The target is a bacterial AsnC family transcriptional regulator.

Target sequence: MITSIILLNVVRTRINEIAEQLAGMDEVSEVYSVTGNYDLVAIVRVEHNDDLARLVTDQLVKIDGIEKTDTMLAFKAYSRHDLEAMFSL

Starting minibinder sequence: MSDEEFFRYVKENPEETRRFFAEELADVPGVTDEAVDEAAERFFIYAAVLAAGGHDPEFIGLSPSAERAARADREYMRRMRERFLRRLAS

Folding the sequences together gives this model.
């Protein structure tokens, strides 16, 4: 299980709508509405890194009003070195 | 320490973070290694949310009881952040 944090900027008038859409996705365990440099934070849990890529490229792209996303990994691998070791097996 | 500096430190020091929670939870009966790992992960997530500007975030899509549990966990993580930072300063 891979945990990822997705930071989103969205069209201001649609923040609640987009947040509810995100919260309804099976892979999304948590959605936060925040007031800093980003509008929303989504916590995503998937089995494999390919599933994360498909979520981003296939599902997130279908949501109108997402202006920017930044994705980072949080599972076991608090660093890029841990991720590389995991996928080398 | 700023929210961004806190997040960077937790991100760069996963073993120290895990050790901190192992010690904080040492006196809790029945605590497993998995519970320690989960606490450290939730702490990392907490740090990321703070850095994104989420000092008082709105929780989306939760029932009232789930929201109460999420707020209680967030208060716990806030107190753990204070303890964690005190250790770094000493």
């Amino acid at each position: 299980m891979i945990t990822s944090i997705i930071l989103l900027n969205v069209v201001r008038t649609r923040i609640n709508e987009i947040a509810e859409q995100l919260a309804g996705m099976d892979e999304v365990s948590e959605v936060y509405s925040v007031t800093g440099n980003y509008d929303l934070v989504a916590i995503v849990r998937v089995e494999h890194n390919d599933d994360l890529a498909r979520l981003v490229t296939d599902q997130l792209v279908k949501i109108d009003g997402i202006e920017k996303t930044d994705t980072m990994l949080a599972f076991k691998a608090y660093s890029r070195h841990d991720l590389e070791a995991m996928f080398s097996l | 320490m700023s929210d961004e500096e806190f997040f960077r430190y937790v991100k760069e020091n996963p073993e120290e973070t895990r050790r901190f929670f192992a010690e904080e939870l040492a006196d809790v009966p029945g605590v497993t290694d998995e519970a320690v790992d989960e606490a450290a992960e939730r702490f990392f997530i907490y740090a990321a949310v703070l850095a994104a500007g989420g000092h008082d975030p709105e929780f989306i899509g939760l029932s009232p009881s789930a929201e109460r549990a999420a707020r209680a966990d967030r208060e716990y993580m806030r107190r753990m952040r204070e303890r964690f930072l005190r250790r770094l300063a000493s």

Every structure and every effect on binding described here is a computed prediction, not a measurement.

What is the verdict on A51Y, which replaces an alanine in the binder's third helix that has no steady contact with the target? Predicted to be highly beneficial. Y51 packs against target L7 and Y38, and its backbone hydrogen-bonds to N37. Nearby, binder A52 gains backbone hydrogen bonds with target N37 and Y38, and binder V49 reaches target V41, although binder G53 loses a hydrogen bond to target T35. The ring probably covers surface that alanine cannot reach and seats the helix end against the target's loop. This candidate becomes the reference.

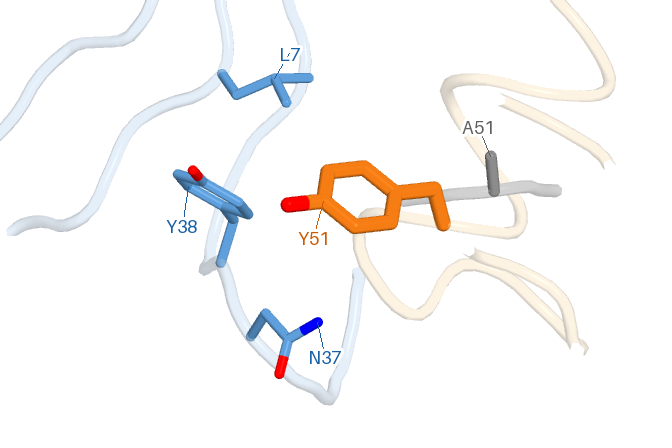
A51Y beside target L7, N37 and Y38, with the old side chain gray, the new one orange and target residues blue. The close-ups each come from a single predicted structure, whose polar contacts are dashed; only those that persist from model to model count as bonds in the text.

Could E34A, E58P and F59H tighten the binder's hold, where E34 rests on target Y78, E58 pairs its backbone with target S33, and F59 packs on target Y32? No, the predicted hold is far looser. A34 has no steady contact and P58 only grazes the target, while H59 packs on and hydrogen-bonds to Y32. Proline lacks the amide hydrogen used in strand pairing, making it a plausible culprit, though these replacements are not tested separately.

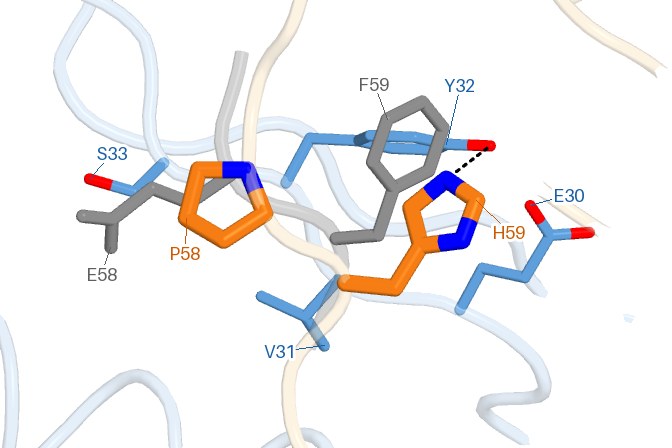
F59H and E58P near target E30, V31, Y32 and S33.

Do E34R, E41F and R42A improve, impair or maintain binding? Binder E34 lies against target Y78, R42 has no steady partner, and E41 packs on and hydrogen-bonds to target T3 while forming a salt bridge with target R45. They likely impair it severely. F41 packs on target T3, A74 and Y78, and neither R34 nor A42 makes steady contact. The pose shifts, parting binder V49 from target V41 and binder Y51 from target Y38. Losing the glutamate's polar bonds may be part of the cost.

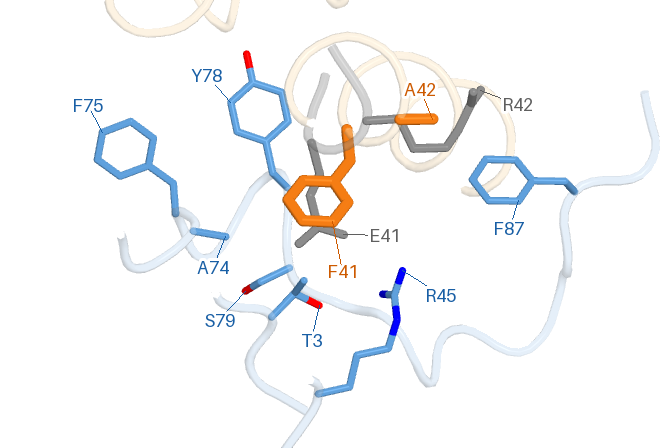
E41F and R42A with target residues including T3, R45, A74 and Y78.

What is the verdict on I60W, at a binder strand position that packs on target A19, E20, V31 and S33 and pairs its backbone with V31? Neutral, by prediction. W60 keeps the pairing and most of the packing, reaches target N16 and hydrogen-bonds to S33, while binder T17 picks up target F75. The site seems open enough for a large ring, but the extra contacts bring no clear advantage, so I60 stays.

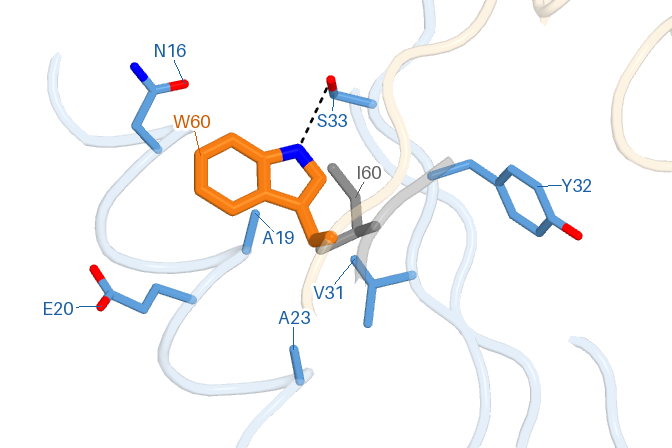
I60W among target N16, A19, E20, V31 and S33.

Could E41R give a tighter hold by replacing the binder glutamate that bonds with target T3 and R45? No, the modelled hold is looser. R41 still packs on T3 but loses the hydrogen bond and brings a positive charge close to R45. Binder E38 forms a salt bridge with R45 instead, apparently without making up for the lost bonds and likely repulsion.

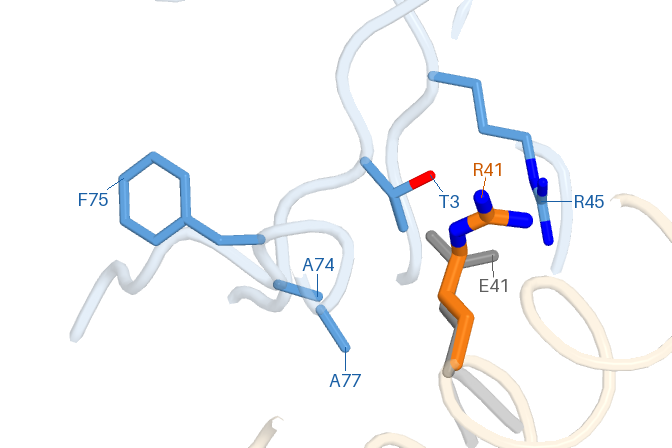
E41R near target T3 and R45.

How would binding respond to D33P, E34G and E58R, given that binder D33 has no steady contact, E34 touches target Y78, and E58 pairs with the backbone of target S33? It likely stays about the same, and the reference stands. P33 and G34 make no steady contact. R58 preserves the pairing, packs on S33 and adds hydrogen bonds to target N16 and S33. Unless gains and losses cancel, binder E34's contact with Y78 matters little.

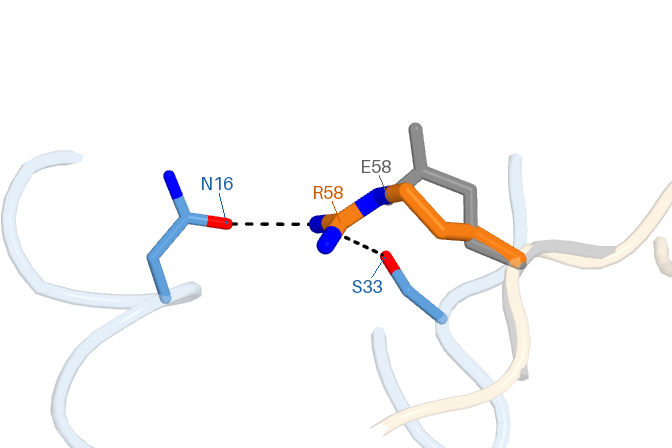
E58R beside target N16 and S33.

What is the verdict on E15F, F44L and A70K, where binder E15 and A70 have no steady contacts and F44 packs on target I5 and A74? Beneficial, according to the prediction. F15 packs on target L83, and K70 lies against target E30 and forms a salt bridge with it. L44 keeps I5 and A74 and adds target F75, which binder T17 also reaches. Added hydrophobic contact, a better fit and a complementary charge could each contribute, and none can be singled out. All three pass into the new reference.

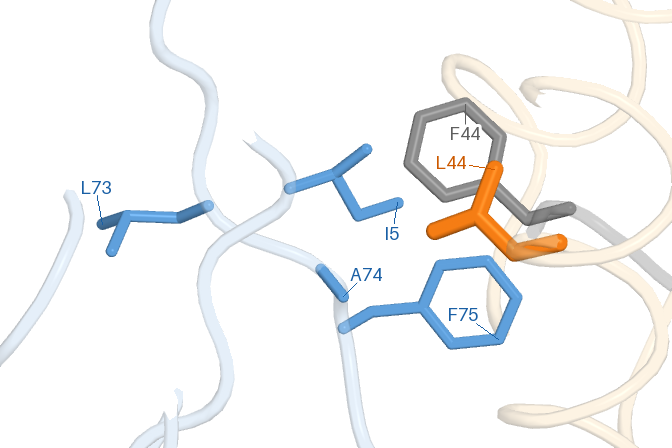
F44L beside target I5, L73, A74 and F75.

Could V49T strengthen the hold at a binder helix position that packs on target Y32 and V41? No, a weaker hold is predicted. T49 keeps Y32 but loses V41. Elsewhere, binder F15 gains target Y78 and binder T17 loses target F75. Threonine is shaped much like valine but trades a methyl for a hydroxyl, which probably suits this hydrophobic patch poorly.

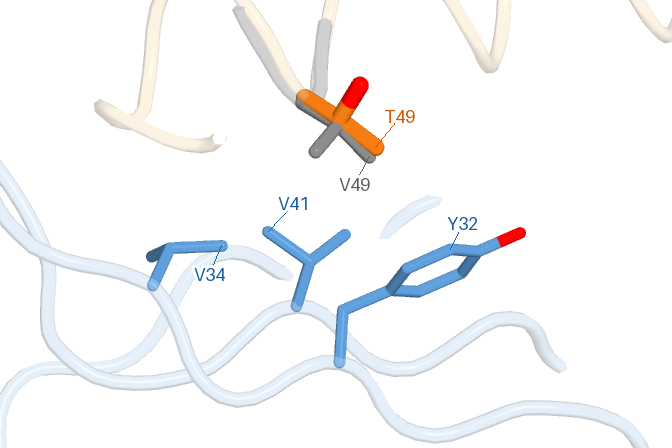
V49T near target Y32, V34 and V41.

Would F15L, I45V and F59A help, harm or preserve binding, when binder F15 packs on target L83, I45 on target I5 and I43, and F59 on target Y32? They likely harm it greatly. L15 only brushes L83, V45 keeps I43 but loses I5, and A59 meets Y32 with just a small side chain. Binder R18 gains a hydrogen bond to the backbone of target Y78. Every replacement shrinks a hydrophobic side chain, so thinner packing is a reasonable explanation, though each one's share is unknown.

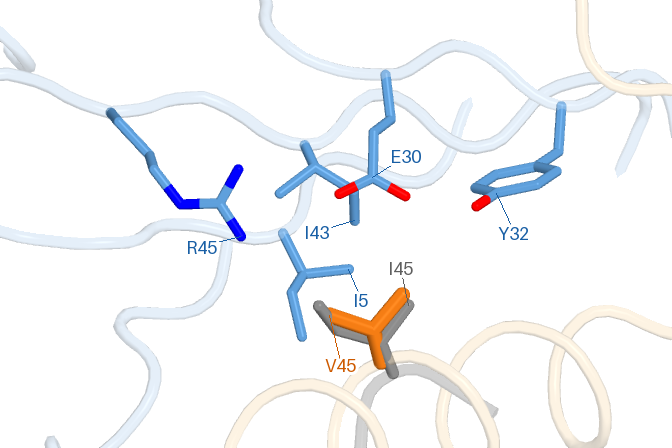
I45V near target I5, Y32, I43 and R45.

What is the verdict on L44Q, A52M and E58I? Binder L44 packs on target I5, A74 and F75, A52 rests on target Y38 and bonds with the backbone of N37 and Y38, and E58 pairs with target S33. Strongly detrimental, as modelled. No reliable bound arrangement emerges, so there are no new contacts to read. Glutamine may be too polar for its hydrophobic surroundings, or methionine too bulky for so close an approach, but both ideas are conjecture.

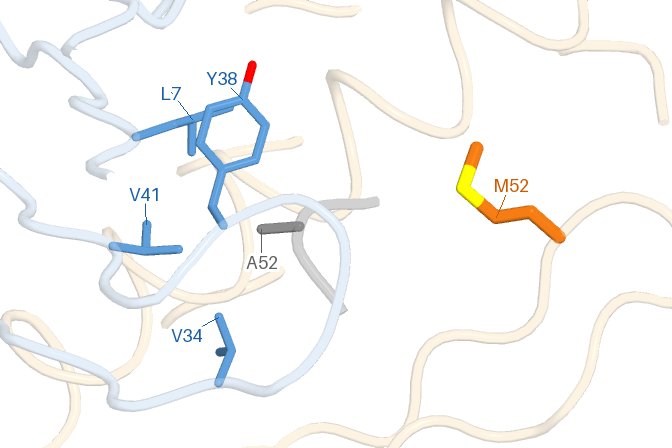
A52M, with the variant laid onto the earlier design's pose, near target L7, V34, Y38 and V41.

Could E58V alone tighten the hold, at the position where the binder's backbone pairs with target S33? No, the computed hold stays similar, and E58 is kept. V58 makes the same pairing. Binder K11 and L44 gain target M72, while binder T17 loses target F75. This position appears to work mainly through its backbone, which fits the tolerance of arginine and suggests that the similar isoleucine is not the previous candidate's main problem.

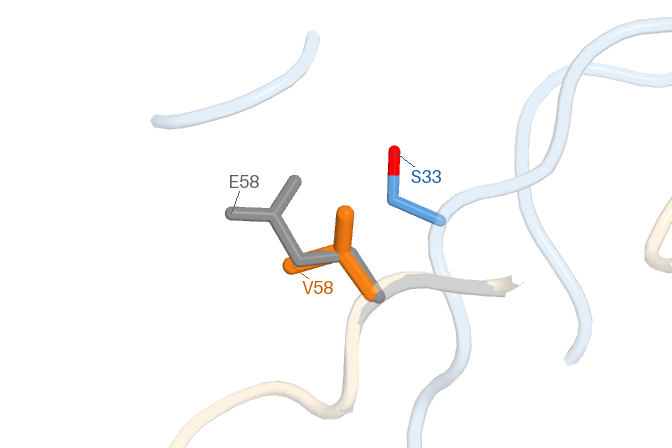
E58V beside target S33.

Is binding improved, impaired or maintained by F7M, E41D and I60L? Binder F7 packs on target M72, E41 bonds with target T3 and R45, and I60 lies against target A19, E20 and V31. It is likely impaired. M7 still meets M72. D41 gives up T3 and R45, instead packing on target A74 and K76 and hydrogen-bonding to the backbone of F75 and K76. L60 keeps its packing and pairing with V31 but loses A19 and E20. Aspartate may be too short to reach the glutamate's partners, though the lost packing at position 60 could matter too.

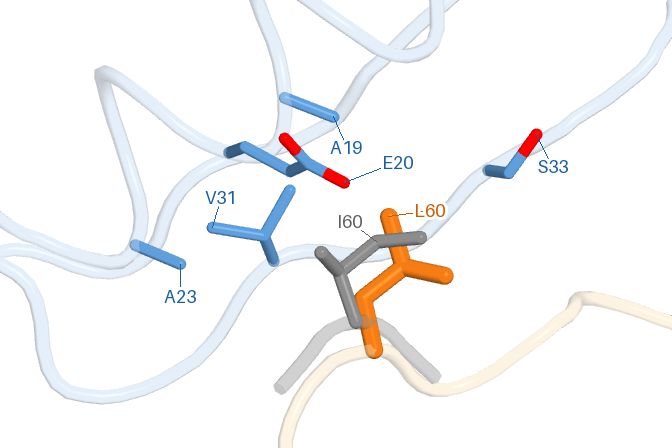
I60L near target A19, E20, V31 and S33.

What is the verdict on F7Y, F15Y and D37R, where binder F7 packs on target M72, F15 packs on target L83, and D37 only skims target A77? Predicted to be detrimental. Y7 stays on M72, but Y15 and R37 have no steady contact. The loss of L83 is the clearest change and may reflect a hydroxyl poorly suited to that spot, although the other replacements could share the blame.

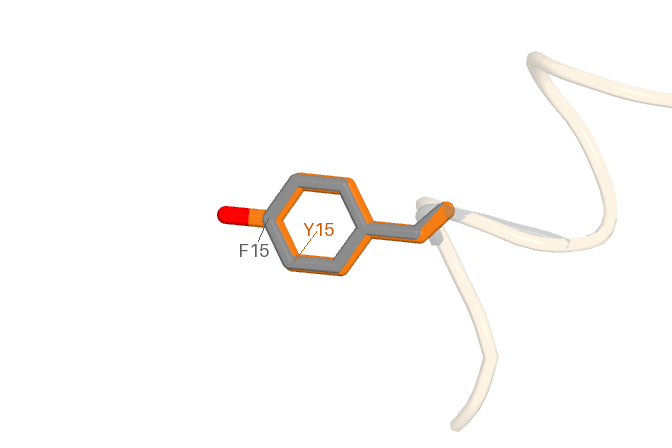
F15Y, with the old binder laid onto the new pose and no target residue close enough to be drawn.

Could F15M give a firmer hold at the binder position that packs on target L83? No, the hold is expected to stay similar, so F15 remains. M15 also packs on L83, suggesting that an aromatic ring is unnecessary. Reaching L83 with a nonpolar side chain may be what counts, since leucine and tyrosine both lose most or all of that contact in candidates that fare worse.

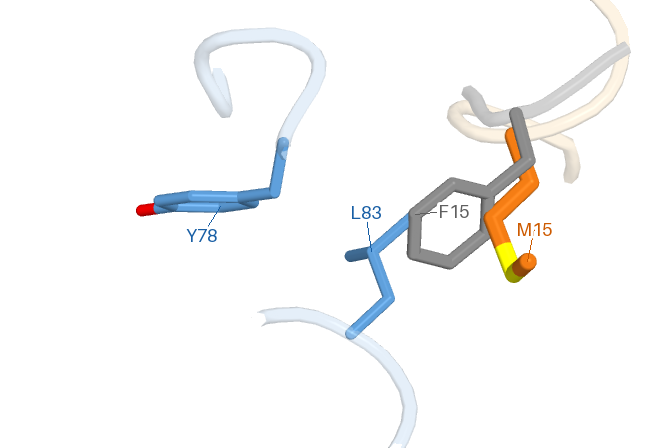
F15M beside target Y78 and L83.

Does I60Y improve, impair or maintain binding, in place of the isoleucine that packs on target A19, E20 and V31 and pairs with V31? It likely maintains it, and the reference is unchanged. Y60 keeps those contacts, adds packing on target N16 and S33, and hydrogen-bonds to N16. Binder A52, however, loses its backbone bond with target N37. As with tryptophan, the ring fits without a clear gain, perhaps because isoleucine already covers the useful surface.

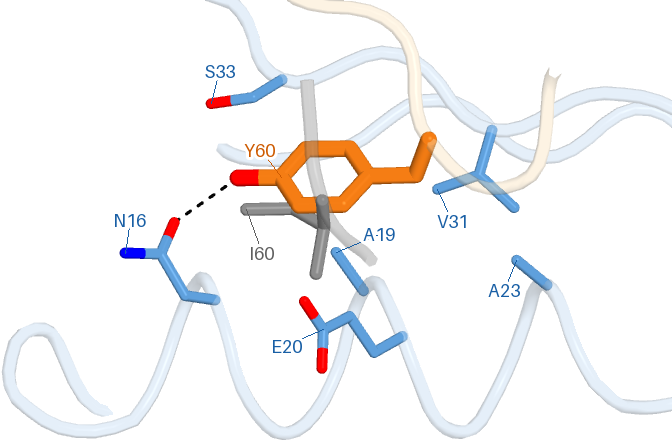
I60Y among target N16, A19, E20, V31 and S33.

What is the verdict on P57G, in the binder loop where proline packs on target Y32? Detrimental, in the prediction. G57 loses Y32 and makes only glancing contact with target S33 and V34. Binder G53 also loses its backbone bond with target T35, and binder T17 leaves target F75. Proline probably supplies both a packing surface and stiffness just before the binder's strand, and glycine offers neither.

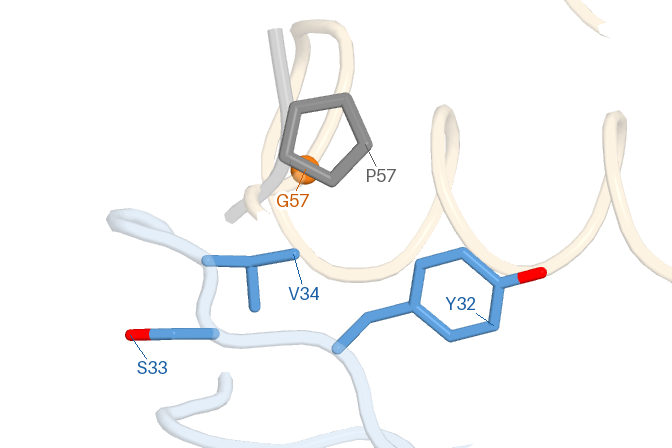
P57G near target Y32, S33 and V34.

Could E41P tighten the hold, replacing the glutamate that hydrogen-bonds to target T3 and forms a salt bridge with target R45? No, the hold is predicted to loosen. P41 loses both partners and just grazes target A77. Binder R18 gains target L83 and binder D33 forms a salt bridge with target R80, while binder T17 loses target F75. As with every other replacement here, the bonds to T3 and R45 vanish, which is the likely cost, and proline may also strain the helix.

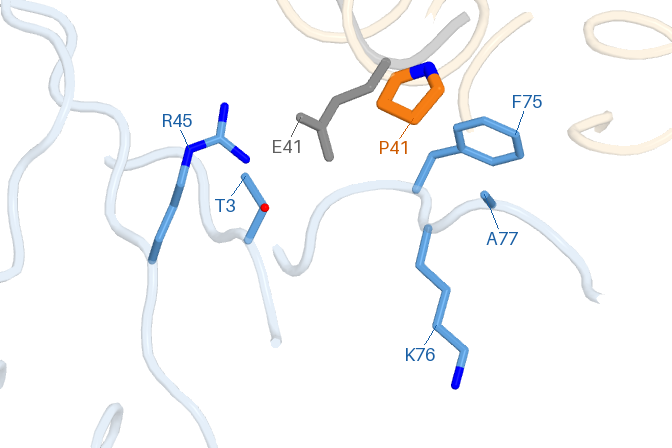
E41P with target T3, R45, F75, K76 and A77.

Where does D37E leave binding, given that the binder's aspartate has only marginal contact with target A77? Likely about where it is, so D37 is retained. E37 lightly brushes target Y78 and L83. The longer acid finds no steady partner, which suggests a peripheral position.

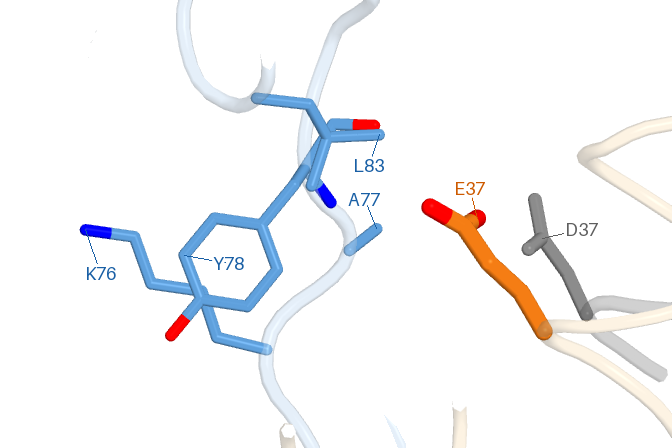
D37E near target K76, A77, Y78 and L83.

What is the verdict on R18Q, at a position in the binder's second helix with no steady target contact? Computed to be neutral, and the replacement is not adopted. Q18 makes only faint contact with target Y78 and L83. Neither side chain engages the target firmly, which probably explains why removing the charge matters so little.

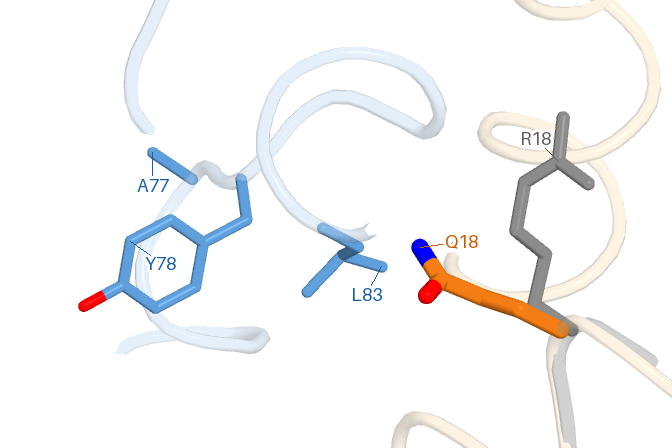
R18Q near target A77, Y78 and L83.

Which design is best overall? It is the one carrying A51Y, E15F, F44L and A70K, which has a confidently modelled interface and is predicted to bind far better than the starting design.

Final sequence: MSDEEFFRYVKENPFETRRFFAEELADVPGVTDEAVDEAAERFLIYAAVLYAGGHDPEFIGLSPSAERAKRADREYMRRMRERFLRRLAS

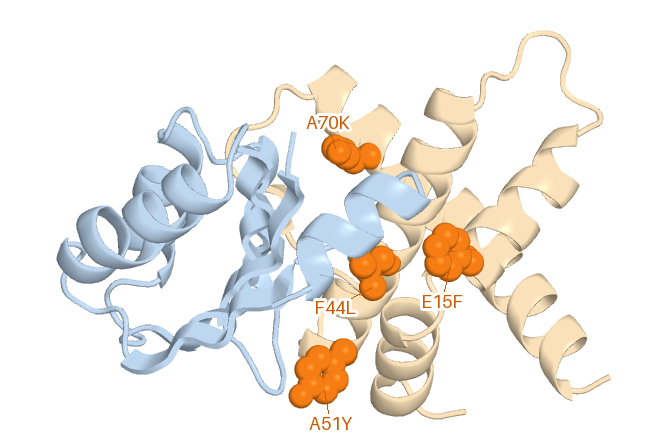
The whole final complex, with the target pale blue, the binder pale orange and side chains that differ from the start shown as orange spheres.

What does this target want from a binder? The predictions favor hydrophobic packing from the binder's third helix: L44 on target I5, A74 and F75, I45 on target I5 and I43, and V49 on target Y32 and V41. At the helix end they favor tyrosine at 51, the only replacement to show a gain by itself, against target L7 and Y38, with the small A52 bonding to the target's backbone. At binder position 41 they favor glutamate, whose length and charge suit target T3 and R45.

They also favor a short binder strand whose backbone pairs with target S33 and V31 at positions 58 and 60, with P57 and F59 packed on target Y32. Position 58 accepts glutamate, valine or arginine, while 60 accepts isoleucine, tyrosine or tryptophan, all of which reach target A19 and E20. Farther out, the best design places binder F7 on target M72, F15 on target L83 (methionine serves about as well), and K70 opposite target E30, though the individual value of these contacts is unresolved.

The predictions argue against arginine or proline at binder position 41, a polar threonine at 49 and glycine at 57. With less certainty, because these replacements come in groups, they also disfavor proline within the strand, smaller side chains at 45 and 59, glutamine at 44 and bulk at 52.